# Nanobody substitutions at a helical site on a pentatricopeptide repeat protein

The target is a pentatricopeptide repeat-containing protein from flowering plants (Mesangiospermae), and the sequence used may represent a single domain.

Target sequence: MKRKGLVTKETFGLIMRRYAQCRKTKEAIETFKKMEKFGMKNELSDYNRLIDTLSKTRHVQEAQQVFDEMKKKKRFMPDVKTYSILLEGWGEERNLEMV

The site is a largely helical surface with aromatic and aliphatic side chains, including Phe67, Val80, Tyr83, Leu86, Leu87 and Trp90, alongside polar and charged ones such as Gln64, Asp68, Lys71 and Ser84. The binder is a 120-residue nanobody.

Starting design: QVQLQESGGGLVQPGGSLRLSCAASGSSSSADAMGWYRQDPGKGRELVALITDDGETDYAGSVKGRFTISRDNAKNTVYLEMSSLKPEDTAVYYCNALFYSGYEGFRLFWGQGTQVTVSS

The predicted pose of the binder on its target:
């Protein structure tokens, strides 16, 4: 059984987003890490969700750190969605007149 | 250092087609991902299309089915074939290239931009 009561991956996603919106990026990442302790195996889509949450709440440096750790530990191969999320996040942070 | 040069922009009527190209120079390795970003002063910014070094693609919903991204890894060049163009596609289109290595980390480069104008 991968569920326990009503706690799901969507539940963790909402908590991560709330923390990220409050500029509590460490807590958002810790919430992500707790998913395995609740019996939920991490997949690439879960990493993409965390990276996207951090990027869209203007924490693109932390999103990149999560990406770097995923690649370094060889847990998953990044896909085109992973790269799209990071490029969108960095595009939002840069002043295009400086290119 | 890496430099990106776009070409192919211009003025076109609605329903028309354009082909954008962008060559990356100053790198001995292929970019991990290359793509196109567009900016319209009144509408904002969006990533239009992205292609990875192994050929996987992603498109904005607004251009899916009308635009095709492709790349030539030997030339470190990315292309955007644009068809069925609409006035809302009017924007400055910026090429981007992402390089990632364990040695240098995440490196992102942007071109100077090329204007695409779709006007009746």
């Amino acid at each position: 059984m991968k569920r326990k009561g009503l706690v799901t991956k969507e539940t963790f996603g909402l908590i991560m987003r709330r923390y990220a919106q409050c500029r509590k990026t460490k807590e958002a990442i810790e919430t992500f890490k707790k998913m395995e302790k609740f019996g939920m195996k991490n997949e690439l889509s879960d990493y993409n969700r965390l990276i996207d949450t951090l990027s869209k709440t203007r924490h693109v440096q932390e999103a990149q750190q999560v990406f770097d750790e995923m690649k370094k530990k060889k847990r998953f191969m990044p896909d085109v969605k992973t790269y799209s999320i990071l490029l969108e996040g960095w595009g939002e942070e840069r002043n295009l007149e400086m290119v | 250092q890496v430099q990106l040069q776009e070409s192919g922009g211009g003025l076109v009527q609605p329903g028309g087609s354009l082909r954008l190209s962008c060559a990356a120079s100053g790198s001995s390795s292929s970019a991990d991902a290359m793509g196109w970003y567009r900016q319209d002063p009144g509408k904002g910014r969006e990533l239009v299309a992205l292609i990875t070094d192994d050929g996987e693609t992603d498109y904005a919903g607004s251009v899916k089915g009308r635009f095709t991204i492709s790349r030539d890894n030997a030339k470190n060049t990315v292309y955007l074939e644009m068809s069925s163009l609409k006035p809302e596609d009017t924007a400055v289109y910026y090429c981007n290239a992402l390089f990632y290595s364990g040695y240098e980390g995440f490196r992102l480069f942007w071109g100077q931009g090329t204007q695409v104008t779709v006007s009746s």

Residues are numbered sequentially along each chain, without an antibody numbering scheme. All structures and outcomes here come from computational prediction rather than experiment. Each mutant is made from, and compared with, the working design, meaning the best one so far.

## CDR3 and CDR2 against the helices

Tyr100→Leu + Phe106→Thr, both in CDR3, is expected to reduce affinity. In the starting design, Tyr100 rests against target Phe67 and Lys71 and hydrogen-bonds to Asp68, while Phe106 meets target Gln64, Leu86 and Trp90. The mutant cannot be placed reliably, so its contacts are unknown. Losing both rings plausibly costs packing surface, though the two effects cannot be separated.

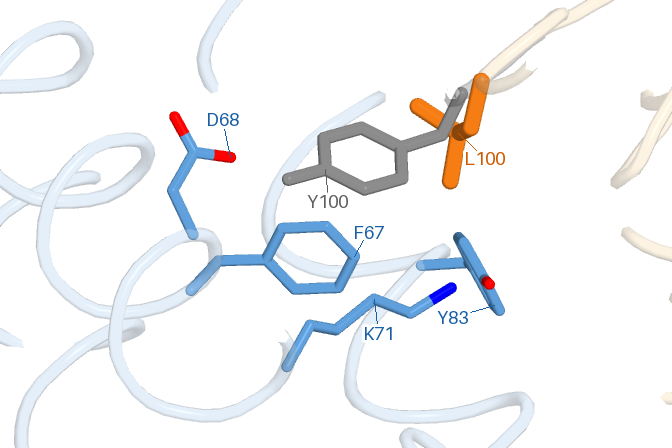
Tyr100→Leu laid onto the earlier pose, with the old side chain gray, the new one orange, and target Phe67, Asp68, Lys71 and Tyr83 blue. Here and below, any dashes link polar atoms that lie close in one sampled model; the text counts only contacts that most of the models share.

In CDR2, Leu50→His + Asp58→Thr scores below the starting design. Leu50 sits among target Val80, Tyr83, Ser84 and Leu87, and Asp58 forms a salt bridge with target Lys81 and a hydrogen bond to Ser84. No dependable complex emerges. A polar ring in a mostly nonpolar patch, the lost charge pair, or both could be responsible.

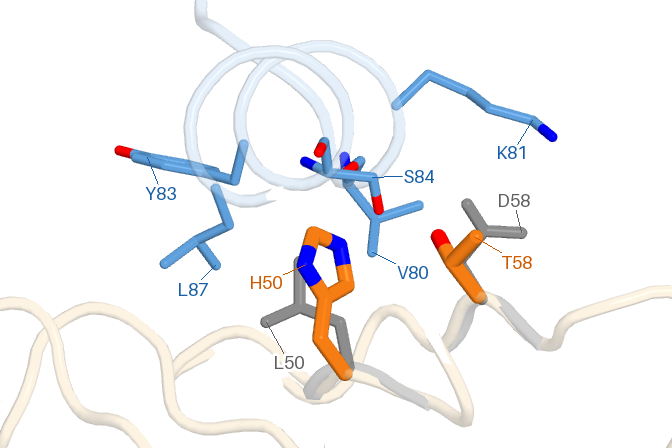
Leu50→His + Asp58→Thr overlaid on the earlier pose, beside target Val80, Lys81, Tyr83, Ser84 and Leu87.

With Tyr100→Trp alone, predicted affinity rises sharply. The tryptophan keeps the packing against target Phe67 and Lys71 and the hydrogen bond to Asp68, and it also reaches Lys72. Further along CDR3, the backbone of Phe106 gains hydrogen bonds to target Gln64 and Asp68. The indole offers a broader surface while retaining a hydrogen-bond donor, which may seat the whole loop better. This mutant becomes the working design.

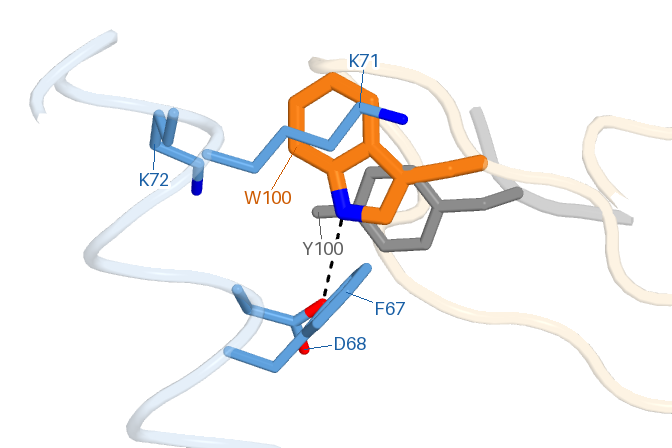
Tyr100→Trp with target Phe67, Asp68, Lys71 and Lys72.

## Around target Tyr83 and its neighbors

Asp32→Tyr + Thr57→Lys is expected to hurt considerably. In the working design, Asp32 of CDR1 pairs with target Lys71 and touches Tyr83, whereas Thr57 of CDR2 only grazes target Val80. The mutant's position is uncertain. Removal of the salt bridge is a likely cause, although the added positive charge at 57 may contribute.

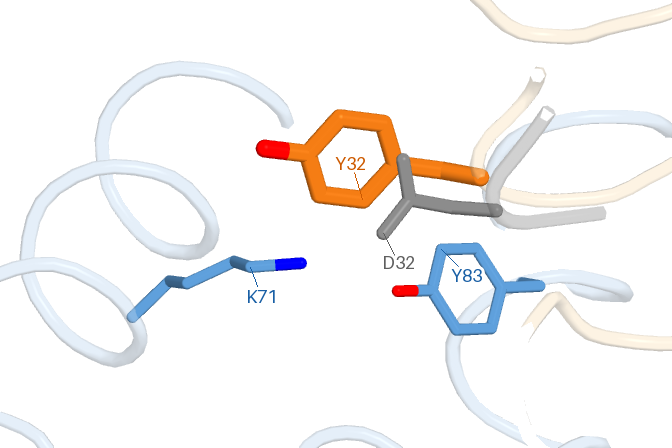
Asp32→Tyr with target Lys71 and Tyr83.

Leu50→Arg + Trp100→Tyr scores far below the working design, and the model finds no convincing arrangement for it. Returning to tyrosine gives up the established advantage of Trp100. Arginine probably adds a penalty of its own, since it puts a long, charged side chain where leucine fits against target Val80, Tyr83 and Leu87.

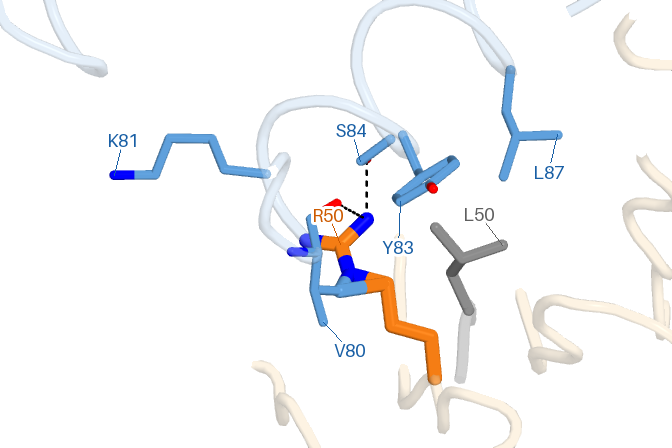
Leu50→Arg with target Val80, Lys81, Tyr83, Ser84 and Leu87.

The modelled interface deteriorates greatly with Thr52→His + Leu98→Ile. Thr52 in CDR2 lies against target Val80 and Tyr83, and Leu98 in CDR3 also touches Tyr83. The new contacts cannot be read with confidence. Histidine is bulkier than threonine and isoleucine branches closer to the backbone than leucine, so either might disturb the fit around that tyrosine.

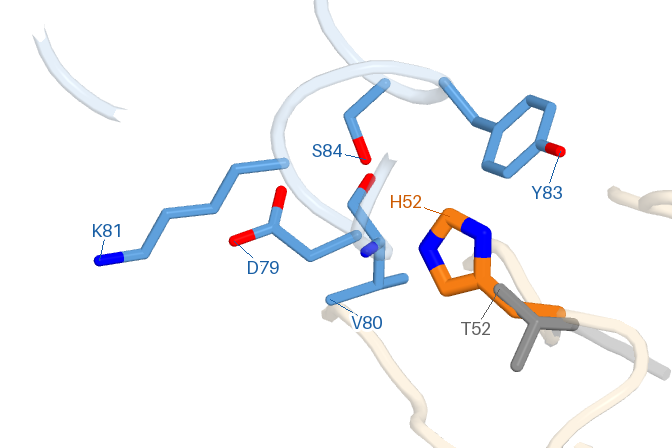
Thr52→His superimposed on the earlier pose, near target Asp79, Val80, Lys81, Tyr83 and Ser84.

For Ala33→His + Phe106→Pro, predicted affinity falls steeply, and no trustworthy pose results. The small Ala33 in CDR1 contacts target Tyr83, where histidine may lack room. Proline has no backbone NH and restricts loop shape, so it could disrupt the backbone hydrogen bonds from position 106 to target Gln64 and Asp68.

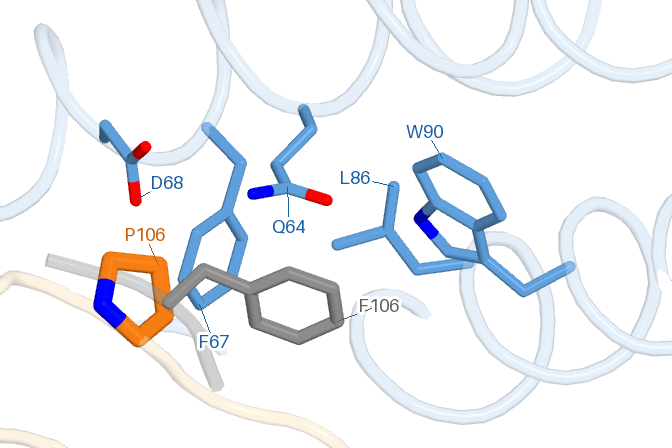
Phe106→Pro laid onto the earlier pose, with target Gln64, Phe67, Asp68, Leu86 and Trp90.

Thr52→Ser + Leu108→Asp is expected to reduce affinity substantially. Leu108 in CDR3 covers target Leu87 and Trp90, a nonpolar surface that would offer a carboxylate little compensation for shedding water. Serine also removes a methyl group from a residue touching target Val80 and Tyr83. With the mutant's placement unresolved, both explanations remain inferences.

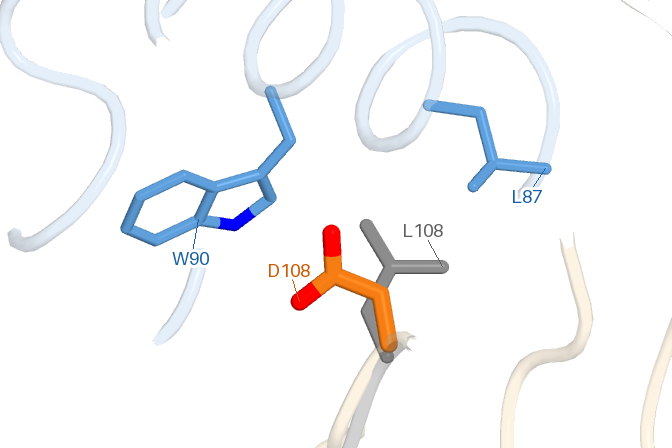
Leu108→Asp overlaid on the earlier pose, beside target Leu87 and Trp90.

Leu98→Glu + Phe106→Met scores far below the working design. Glutamate brings a charge to a position that meets target Tyr83, and methionine replaces a ring lying against target Gln64, Phe67, Leu86 and Trp90. Burying the charge is a plausible cost, but there is no reliable structure to confirm it, and neither substitution is tested alone.

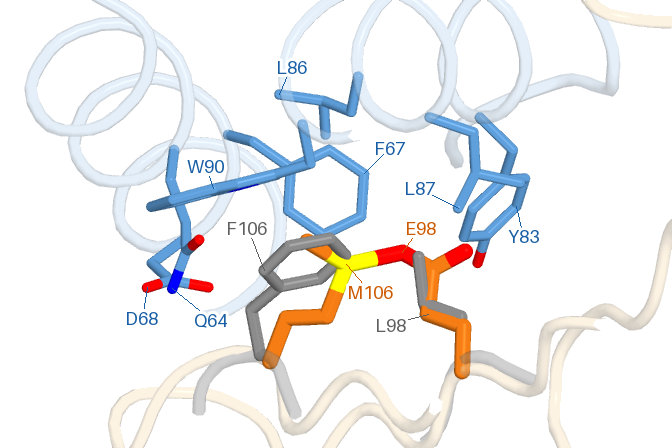
Leu98→Glu + Phe106→Met on the earlier pose, with target Gln64, Phe67, Asp68, Tyr83, Leu86, Leu87 and Trp90.

## CDR2 beside target Val80 and Ser84

Asp58→Ser leaves predicted affinity about the same. Serine still touches target Val80 but lacks aspartate's hydrogen bond to Ser84, and framework Tyr37 loses its contact with target Gly91. Those interactions appear to contribute little here. The working design still carries only Tyr100→Trp.

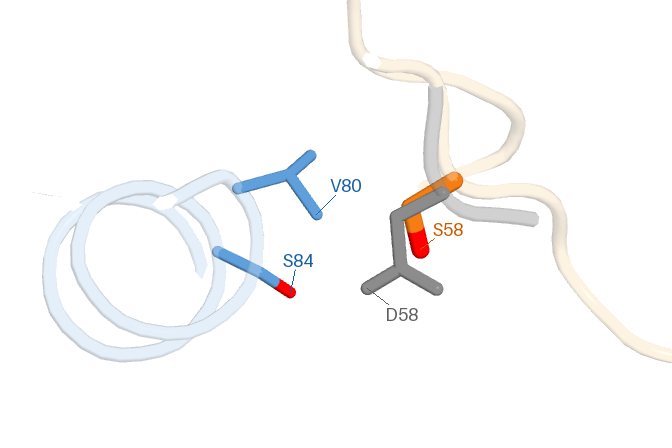
Asp58→Ser with target Val80 and Ser84.

On its own, Leu50→Tyr is expected to hurt badly. Leucine nestles among target Val80, Tyr83, Ser84 and Leu87, whereas the tyrosine mutant has no well-defined pose. Together with the histidine and arginine mutants, this suggests a snug space that suits an aliphatic side chain better than a bulkier or more polar one.

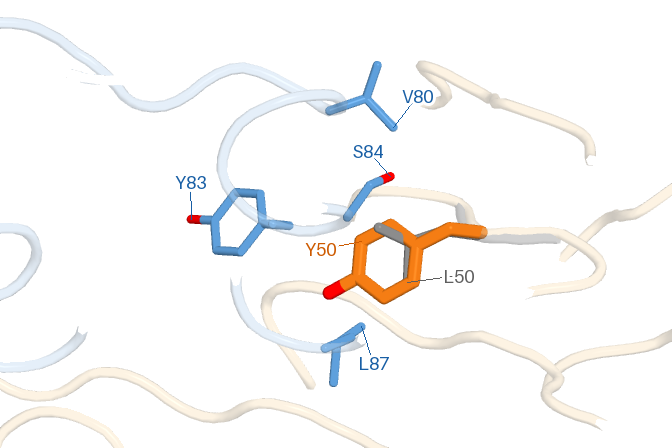
Leu50→Tyr superimposed on the earlier pose, among target Val80, Tyr83, Ser84 and Leu87.

## Along CDR3 and the adjoining loops

The modelled interface improves with Gly102→Tyr. Glycine, which has no side chain, makes only a glancing contact with target Lys72, while tyrosine packs against it. An aromatic ring can lie along the hydrocarbon stem of a lysine, which may account for the gain. Tyr102 joins the working design.

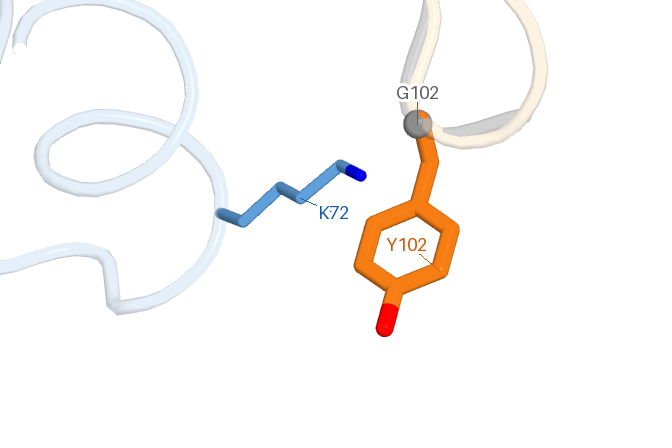
Gly102→Tyr with target Lys72.

Asp58→Ser + Asn96→Asp scores level with the working design. Position 58 again loses its hydrogen bond to target Ser84 and now hardly reaches Val80. In CDR3, position 96 trades packing against target Leu87 for a salt bridge with Arg94, and framework Gln39 gains a hydrogen bond to target Asn95. The gains and losses may cancel, or all may be minor. Neither substitution is kept.

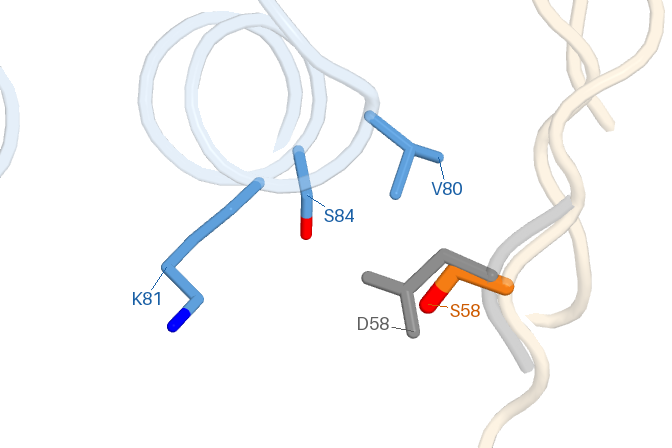
Asp58→Ser with target Val80, Lys81 and Ser84.

With Asp32→Ile + Trp100→Thr, predicted affinity falls a long way. Isoleucine cannot replace the salt bridge to target Lys71, and threonine is probably too small to span target Phe67, Lys71 and Lys72 as tryptophan does. The mutant is not placed with any certainty, but both substitutions remove partners of the same lysine.

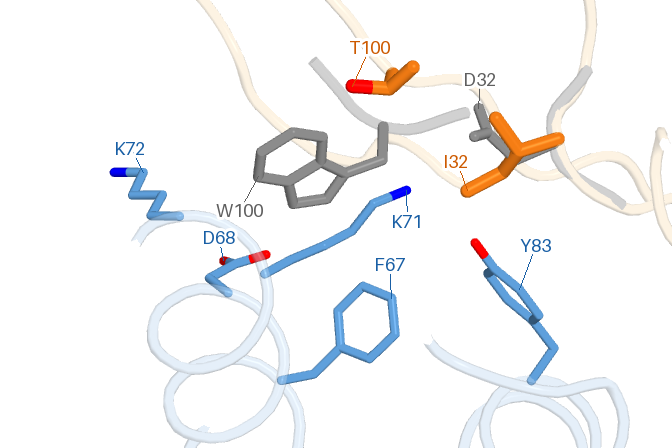
Asp32→Ile + Trp100→Thr laid onto the earlier pose, with target Phe67, Asp68, Lys71, Lys72 and Tyr83.

Asn96→Ser + Phe106→Leu is expected to enhance affinity. Ser96 touches target Leu87, as asparagine does. Leu106 keeps the backbone hydrogen bonds to target Gln64 and Asp68 and the packing against Gln64 and Phe67, but no longer reaches Leu86 or Trp90. These contacts do not explain the gain, although the result indicates that position 106 need not be aromatic. Both substitutions are carried forward.

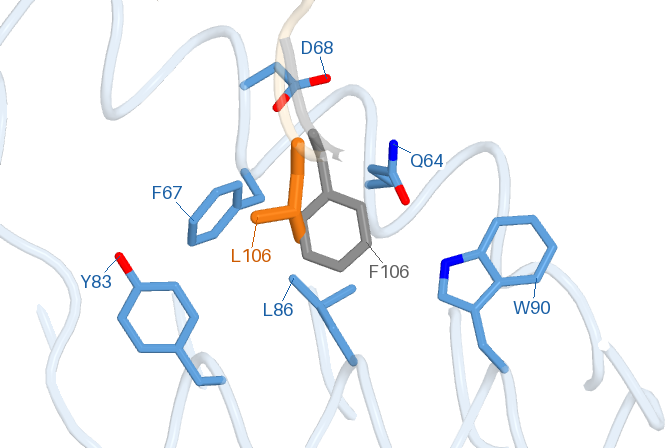
Phe106→Leu with target Gln64, Phe67, Asp68, Tyr83, Leu86 and Trp90.

Asp32→Phe + Trp100→Tyr scores far below this working design. Phe32 rests against target Lys71 and Tyr83 but cannot form the salt bridge. Tyr100 keeps only the contact with target Lys71, losing Phe67, Lys72 and the hydrogen bond to Asp68. Packing around the lysine seems insufficient to replace what is lost, though the reversion at 100 could explain much of the drop.

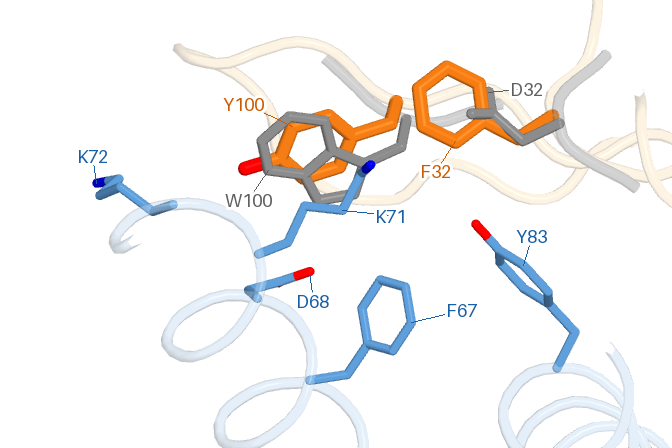
Asp32→Phe + Trp100→Tyr with target Phe67, Asp68, Lys71, Lys72 and Tyr83.

For Glu56→Ser + Leu98→Phe, predicted affinity rises. In CDR2, Ser56 stays against target Val80 but gives up glutamate's hydrogen bond to its backbone. Phe98 extends leucine's contact with target Tyr83 to Leu86 and Leu87. Elsewhere, the backbone of Tyr102 gains a hydrogen bond to target Lys72, and framework Arg45 no longer sits against the like-charged target Arg94. Fuller nonpolar packing and reduced repulsion could both help, but neither substitution can be credited alone. Both are kept.

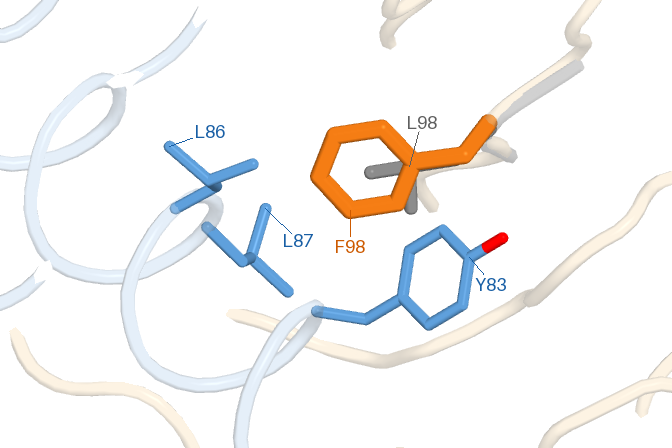
Leu98→Phe with target Tyr83, Leu86 and Leu87.

## The interface as a whole

The best design overall carries Glu56→Ser + Asn96→Ser + Leu98→Phe + Tyr100→Trp + Gly102→Tyr + Phe106→Leu. It scores far above the starting design, and its interface is predicted with confidence.

Final design: QVQLQESGGGLVQPGGSLRLSCAASGSSSSADAMGWYRQDPGKGRELVALITDDGSTDYAGSVKGRFTISRDNAKNTVYLEMSSLKPEDTAVYYCSAFFWSYYEGLRLFWGQGTQVTVSS

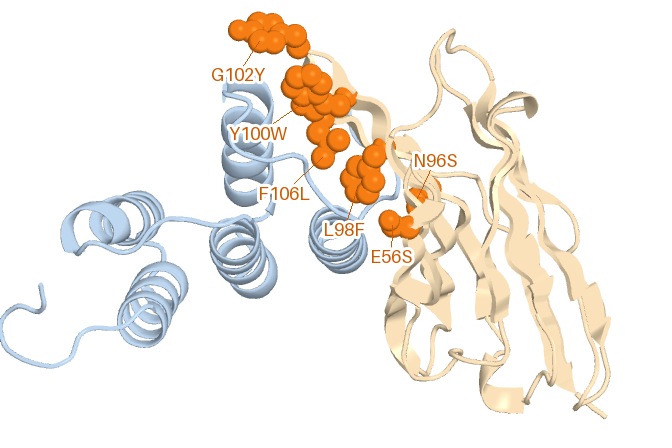
The whole final complex, with the target pale blue, the binder pale orange, and side chains that differ from the start as orange spheres.

The predictions favor a binder whose CDR3 covers the helices with large side chains. The clearest preferences, each isolated by a single substitution, are tryptophan at 100, spanning target Phe67, Lys71 and Lys72 while hydrogen-bonding to Asp68, and tyrosine at 102 against target Lys72. Paired substitutions support phenylalanine at 98 over target Tyr83, Leu86 and Leu87, and leucine at 106 with its backbone bonded to target Gln64 and Asp68.

Around that core, the models favor keeping leucine at 50. Less directly, they support aspartate at 32 opposite target Lys71, small residues as in Ala33 and Thr52 beside target Tyr83, and leucine at 108 over target Leu87 and Trp90. Binder positions 56, 58 and 96 appear more tolerant, and each accepts serine. The predictions argue against added bulk or polarity at 50 and smaller side chains at 100. On the evidence of paired substitutions only, they also disfavor negative charge at 98 or 108, proline at 106, and loss of the acid at 32.